Scientist: The target is a DUF2188 domain-containing protein from Actinomycetes.

Target sequence: MPGRPDPAGTSEGPAGGAAADAPWTWRYETADGHVTGHSETFDSQSDAETWLGTEFEDLLEHGVDKVTLLEGERVAYGMSLHES

Starting minibinder: GIEEEIEELAELLVENGGFKEAASIFAELIKDKKAKFIVRMGIYRFDEAEDKEQYKYYLRLFLDRVEEYREKEEDKKPLEILYLIARAFLEELE

Colleague: Every structure, and every verdict on whether binding rises or falls, is computed rather than measured.

Scientist: Does E28N+K33R+K36R+M41Y help or hurt the starting binder, our first parent?

Colleague: It hurts predicted binding badly, leaving no reliable pose. Binder M41 normally nestles against target E49, L52, Y77 and M79, while the other mutated positions make little or no contact. A bulky tyrosine may not fit there, though its effect is not isolated.

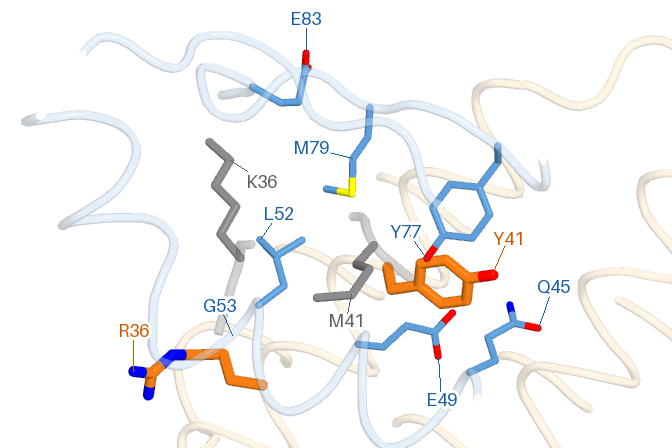
M41Y and K36R, with old side chains gray and new ones orange, near target E49, Y77, M79 and E83 in blue. The close-ups each come from a single predicted structure, whose polar contacts are dashed; the text counts only contacts that most of the models share.

Scientist: How does K33Y+R40T+R45W+R65S rank against the parent?

Colleague: Far below it, with no dependable predicted complex. Binder R40 normally hydrogen-bonds to the backbone of target S80 and H82, and binder R45 forms a salt bridge with target E49. Losing both arginines probably contributes.

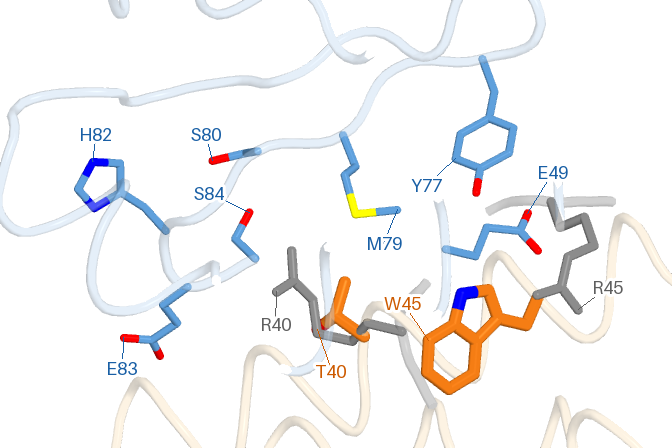
R40T and R45W near target E49, M79, S80 and H82.

Scientist: How does K33H+F37R+Y44S+R45L compare in affinity?

Colleague: It is predicted to fall far short, and its placement is uncertain. Besides the R45 salt bridge, the binder gives up two aromatic rings: F37, against target L52, G53, F56, M79 and L81, and Y44, against target Y77 and M79.

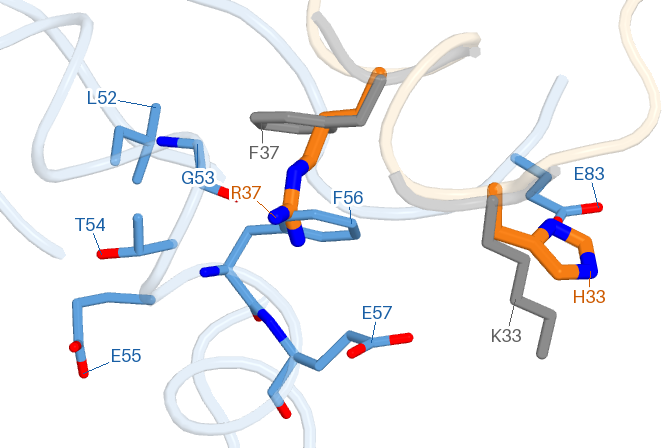
F37R and K33H, overlaid on the parent's pose, near target L52, F56 and E83.

Scientist: Is F37H alone a gain-of-affinity mutation?

Colleague: No, predicted affinity drops sharply, and no convincing pose remains. Histidine is smaller and more polar than phenylalanine, and probably suits the target's hydrophobic patch poorly.

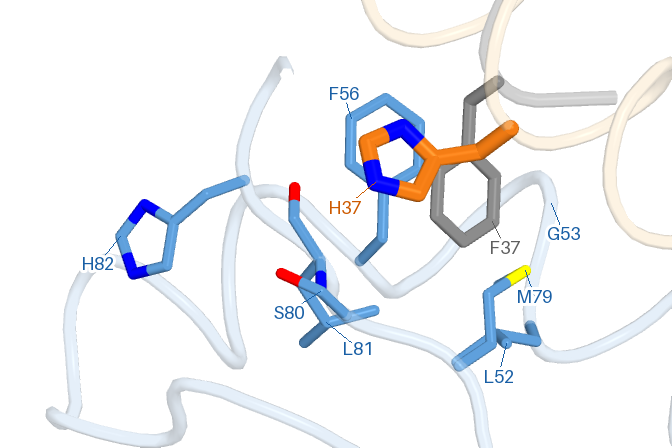
F37H near target L52, F56, M79 and L81.

Scientist: Does I38K+R40Y+Y44F+Y58S help or hurt?

Colleague: It hurts greatly in the prediction, which cannot place the binder reliably. The binder loses R40 and gains a charge where I38 rests on target G53. Either could matter, as could the other mutations.

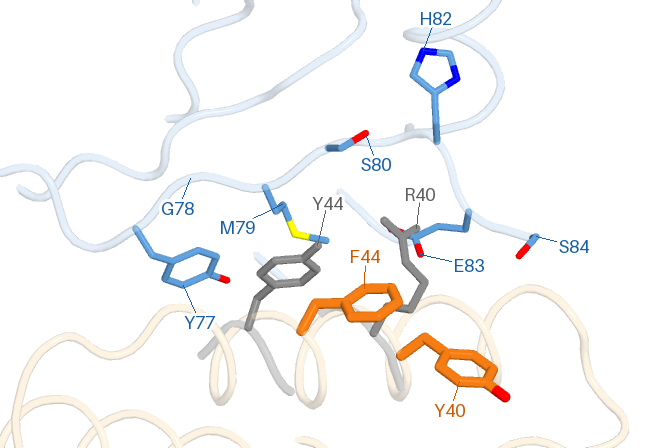
R40Y and Y44F near target Y77, M79, S80 and H82.

Scientist: Where does R45Q rank?

Colleague: Below the parent in predicted binding. Glutamine hydrogen-bonds to target E49 and Y77 and leans on Y77, but the salt bridge to E49 goes, as does binder R40's packing on target M79. Neutral hydrogen bonds apparently do not make up the difference.

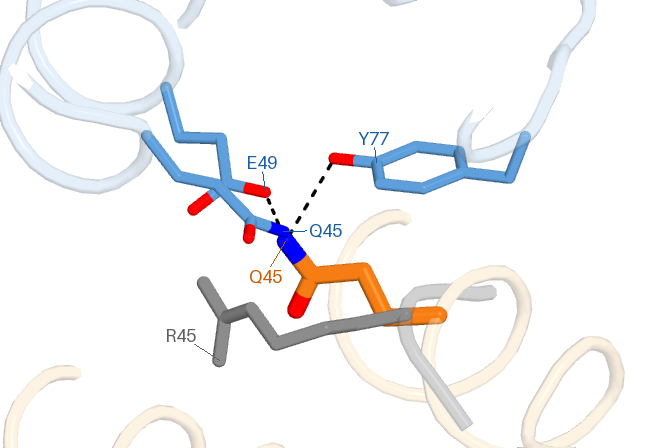
R45Q near target E49 and Y77.

Scientist: How does Y44W compare with the parent?

Colleague: Its computed affinity falls short. Tyrosine lies against target Y77 and M79, whereas tryptophan only grazes G78. Binder R40 also loses its hold on target M79, S80 and H82. Despite new contacts with target E83 and S46 elsewhere, the larger ring seems to disturb the fit.

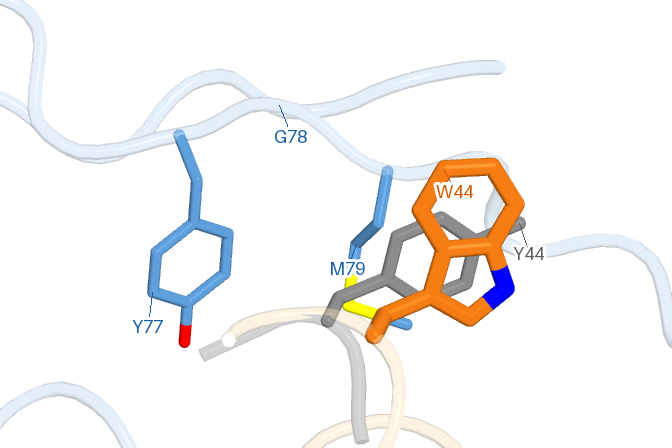
Y44W near target Y77, G78 and M79.

Scientist: Does R40L gain affinity?

Colleague: No, the predicted loss is large, with no trustworthy pose. Leucine could in principle pack against target M79, but its side chain cannot hydrogen-bond to the backbone of S80 and H82. That suggests those bonds anchor the binder.

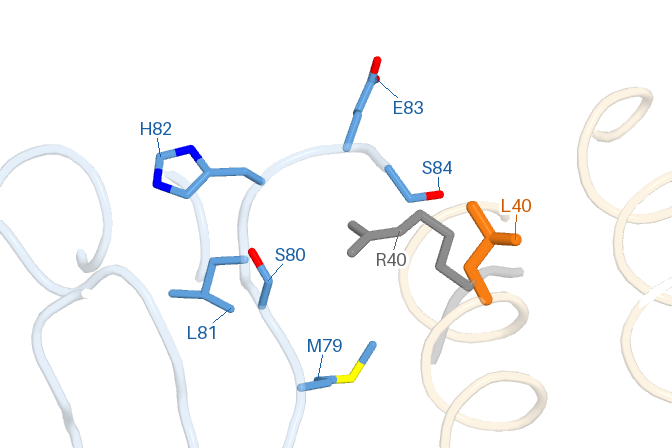
R40L near target M79, S80 and H82.

Scientist: Does F37E help or hurt?

Colleague: It hurts modelled binding severely, and the pose becomes uncertain. Burying a carboxylate among target L52, F56, M79 and L81 would be costly. As with histidine, the result points to a need for a nonpolar side chain.

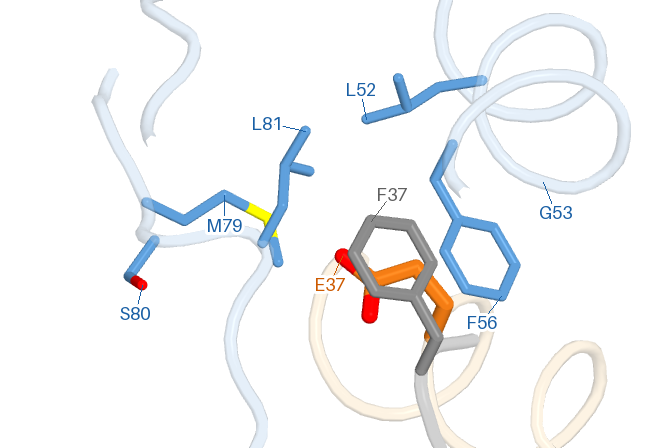
F37E near target L52, F56, M79 and L81.

Scientist: How should K33F+K36L+I38T+E48D be ranked?

Colleague: Far below the parent, without a credible predicted complex. Binder E48 pairs with target R74, which the shorter aspartate may struggle to reach, and threonine puts a hydroxyl where isoleucine meets target G53. The individual effects cannot be separated.

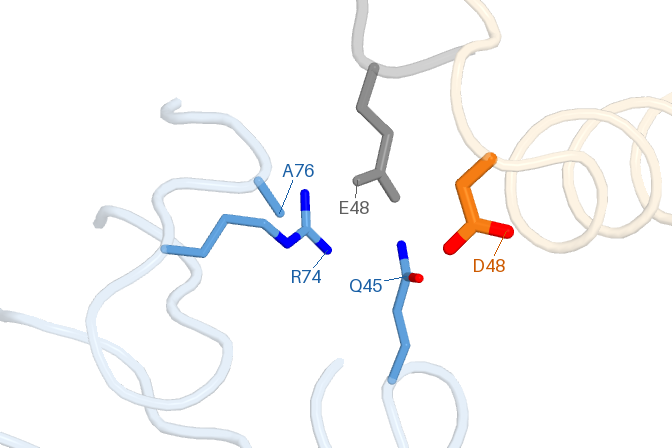
E48D, overlaid on the parent's pose, near target R74 and A76.

Scientist: How does K33Q compare?

Colleague: It falls short in predicted affinity. The lysine only brushes the target, while glutamine hydrogen-bonds to target E83, and binder K36 gains a salt bridge there too. These contacts do not explain the decline.

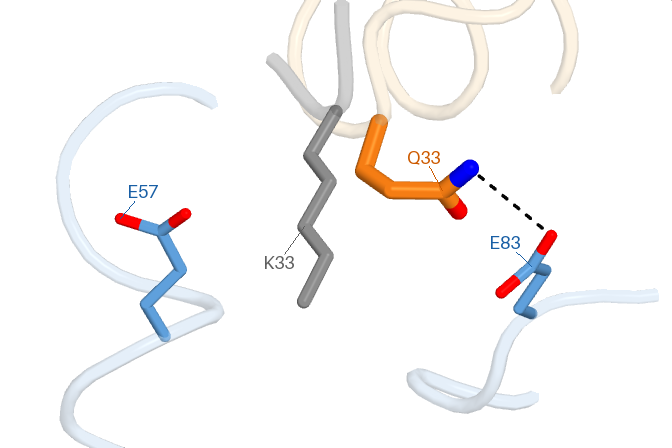
K33Q near target E57 and E83.

Scientist: Is K34V a gain-of-affinity mutation?

Colleague: No, computed affinity falls steeply, and the binder has no clear placement. The lysine merely skims target G53, T54 and F56, so its contacts leave so large a loss unexplained.

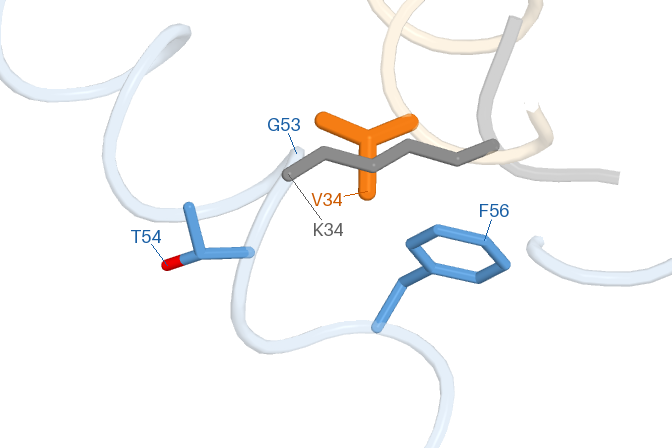
K34V near target G53, T54 and F56.

Scientist: Does Y44Q help or hurt?

Colleague: It helps predicted binding, and this variant becomes the parent. Glutamine stays against target Y77 but gives up M79, while binder M41 gains contact with target W26. A slimmer side chain may let the helix settle better, consistent with the setback from tryptophan.

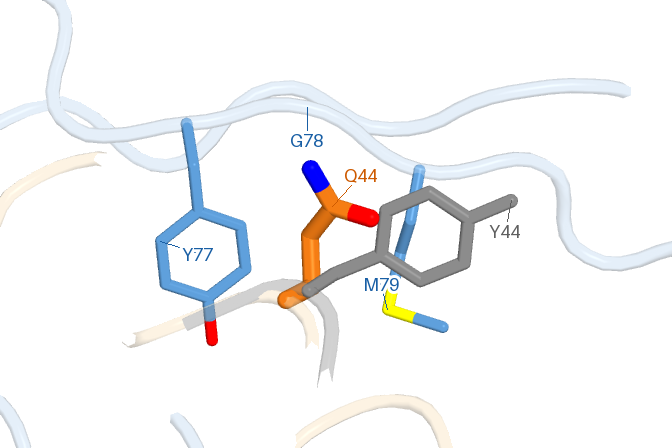
Y44Q near target Y77, G78 and M79.

Scientist: Where does L12E+R40N+R45A+R65K rank against this new parent?

Colleague: Below it in modelled binding. Binder N40 lacks arginine's bonds to the target backbone, and the salt bridges from binder positions 45 and 48 to target E49 and R74 disappear. New packing on target G53 and Q45 apparently cannot compensate.

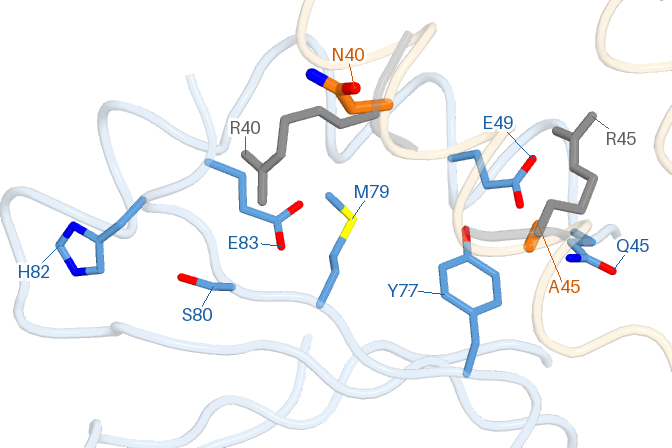
R40N and R45A near target E49, Y77, S80 and H82.

Scientist: How does R40K compare with the parent?

Colleague: It is predicted to bind less well. Lysine keeps the charge but trades the contacts with target M79, S80 and H82 for a hydrogen bond to the backbone of E83. Arginine's broad guanidinium group seems to matter beyond its charge.

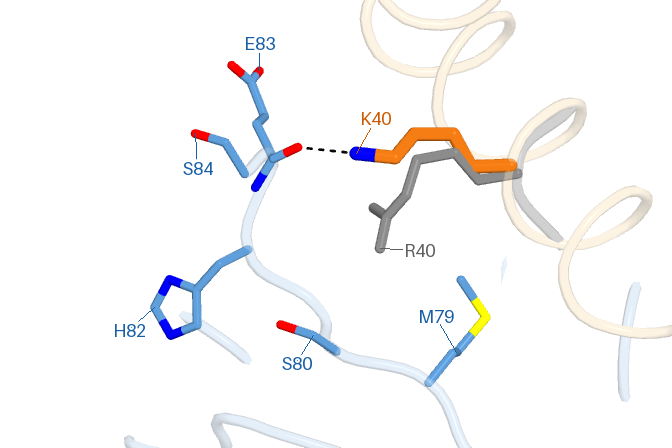
R40K near target M79, S80, H82 and E83.

Scientist: Does Q44E+E48N+L61R+R87E gain affinity?

Colleague: Yes, predicted affinity improves, and all four mutations pass into the parent. Binder R61 forms a salt bridge with target E49, where leucine had no steady contact. Binder E44 packs against target M79 as well as Y77, and binder N48 holds target R74 by a hydrogen bond instead of a salt bridge. Binder E87 makes no lasting contact, and contacts with target G53 and T50 are lost. The new charge pair is a plausible contributor, but no mutation can be credited alone.

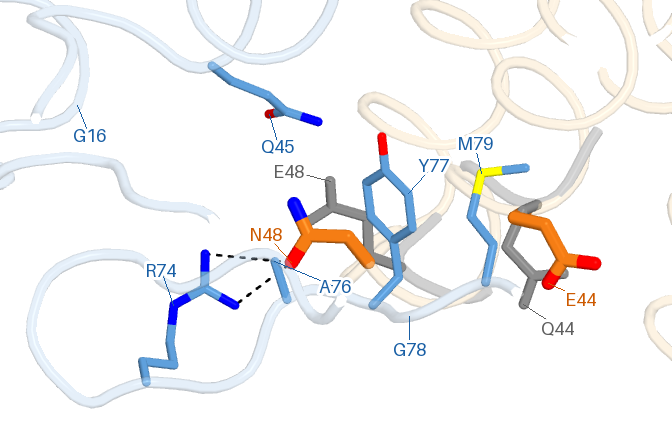
E48N and Q44E near target R74, A76, Y77 and M79.

Scientist: Does F37L+E44M+Y58Q+K76V help or hurt?

Colleague: It hurts predicted binding greatly. Binder L37 still meets target L52, F56 and M79 but misses L81, and binder M44 loses target M79. Polar links to target Q45, R74 and E49 also vanish, so the damage probably has several sources.

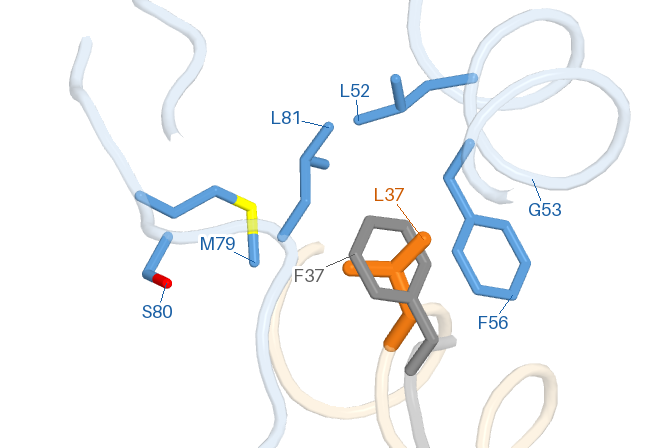
F37L near target L52, F56, M79 and L81.

Scientist: How does K34S+E44R+N48L+R61P rank?

Colleague: Far below the parent, with no reliable modelled pose. Leucine cannot keep asparagine's hydrogen bond to target R74, and binder R44 may repel that arginine. Proline removes the salt bridge from position 61 to target E49 and could distort the binder's fourth helix.

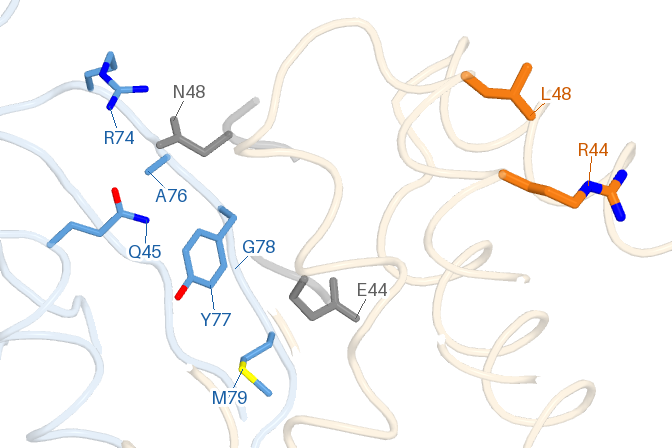
E44R and N48L, overlaid on the parent's pose, near target R74, A76 and Y77.

Scientist: How does R40K compare when made in the current parent?

Colleague: It falls far short in predicted affinity. Lysine again reaches the backbone of target E83 at the expense of M79, S80 and H82. The mutations gained elsewhere do not appear to make this arginine dispensable.

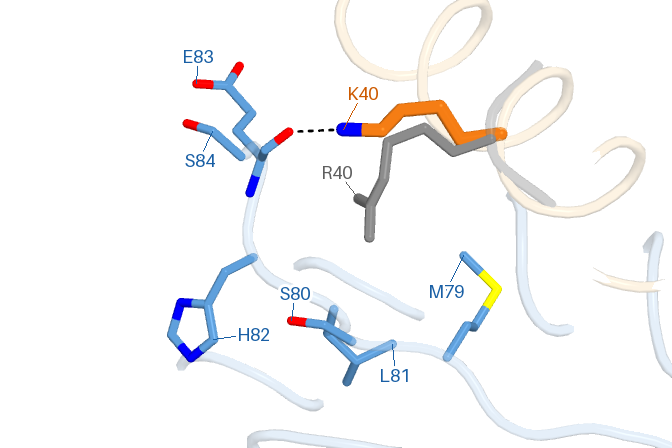
R40K near target M79, S80, L81, H82 and E83.

Scientist: Which design is best overall?

Colleague: The one carrying Y44E+E48N+L61R+R87E, with position 44 reached by way of glutamine. It has a confidently modelled interface and is predicted to bind far better than the start.

Final sequence: GIEEEIEELAELLVENGGFKEAASIFAELIKDKKAKFIVRMGIERFDNAEDKEQYKYYLRRFLDRVEEYREKEEDKKPLEILYLIAEAFLEELE

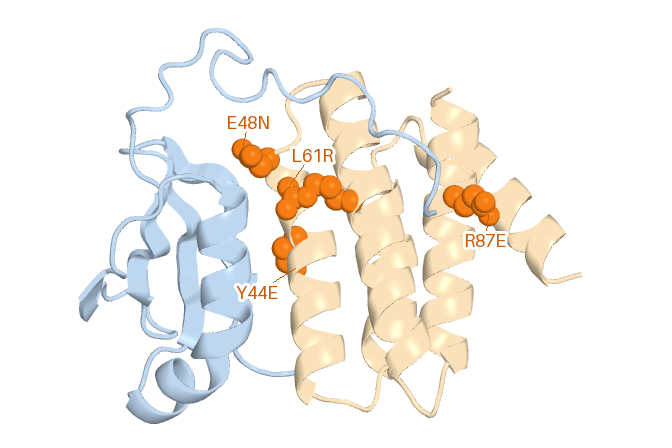
The final complex, with the target pale blue, the binder pale orange and side chains that differ from the start as orange spheres.

Scientist: What does this target want from a binder?

Colleague: The predictions favor an interface built on the binder's third helix. Its core is F37, a nonpolar ring on target L52, F56, M79 and L81, and R40, which lies on target M79 and bonds to the backbone of S80 and H82. Beside them, the binder's flexible M41 fits against target E49, L52, Y77 and M79.

Around that core, they favor positive charge facing target E49, from binder R45 and perhaps R61. Binder position 44 does best with glutamine or glutamate against target Y77. The best design also has hydrogen bonds from binder N48 to target R74 and from binder Y58 to target Q45, plus a salt bridge from binder E50 to target R74, though their separate worth is unknown.

On the binder, the predictions argue against polar or charged residues at 37, any replacement of R40, even lysine, and tryptophan at 44. They also favor keeping K33 and K34, whose sparse contacts do not make them safe to change.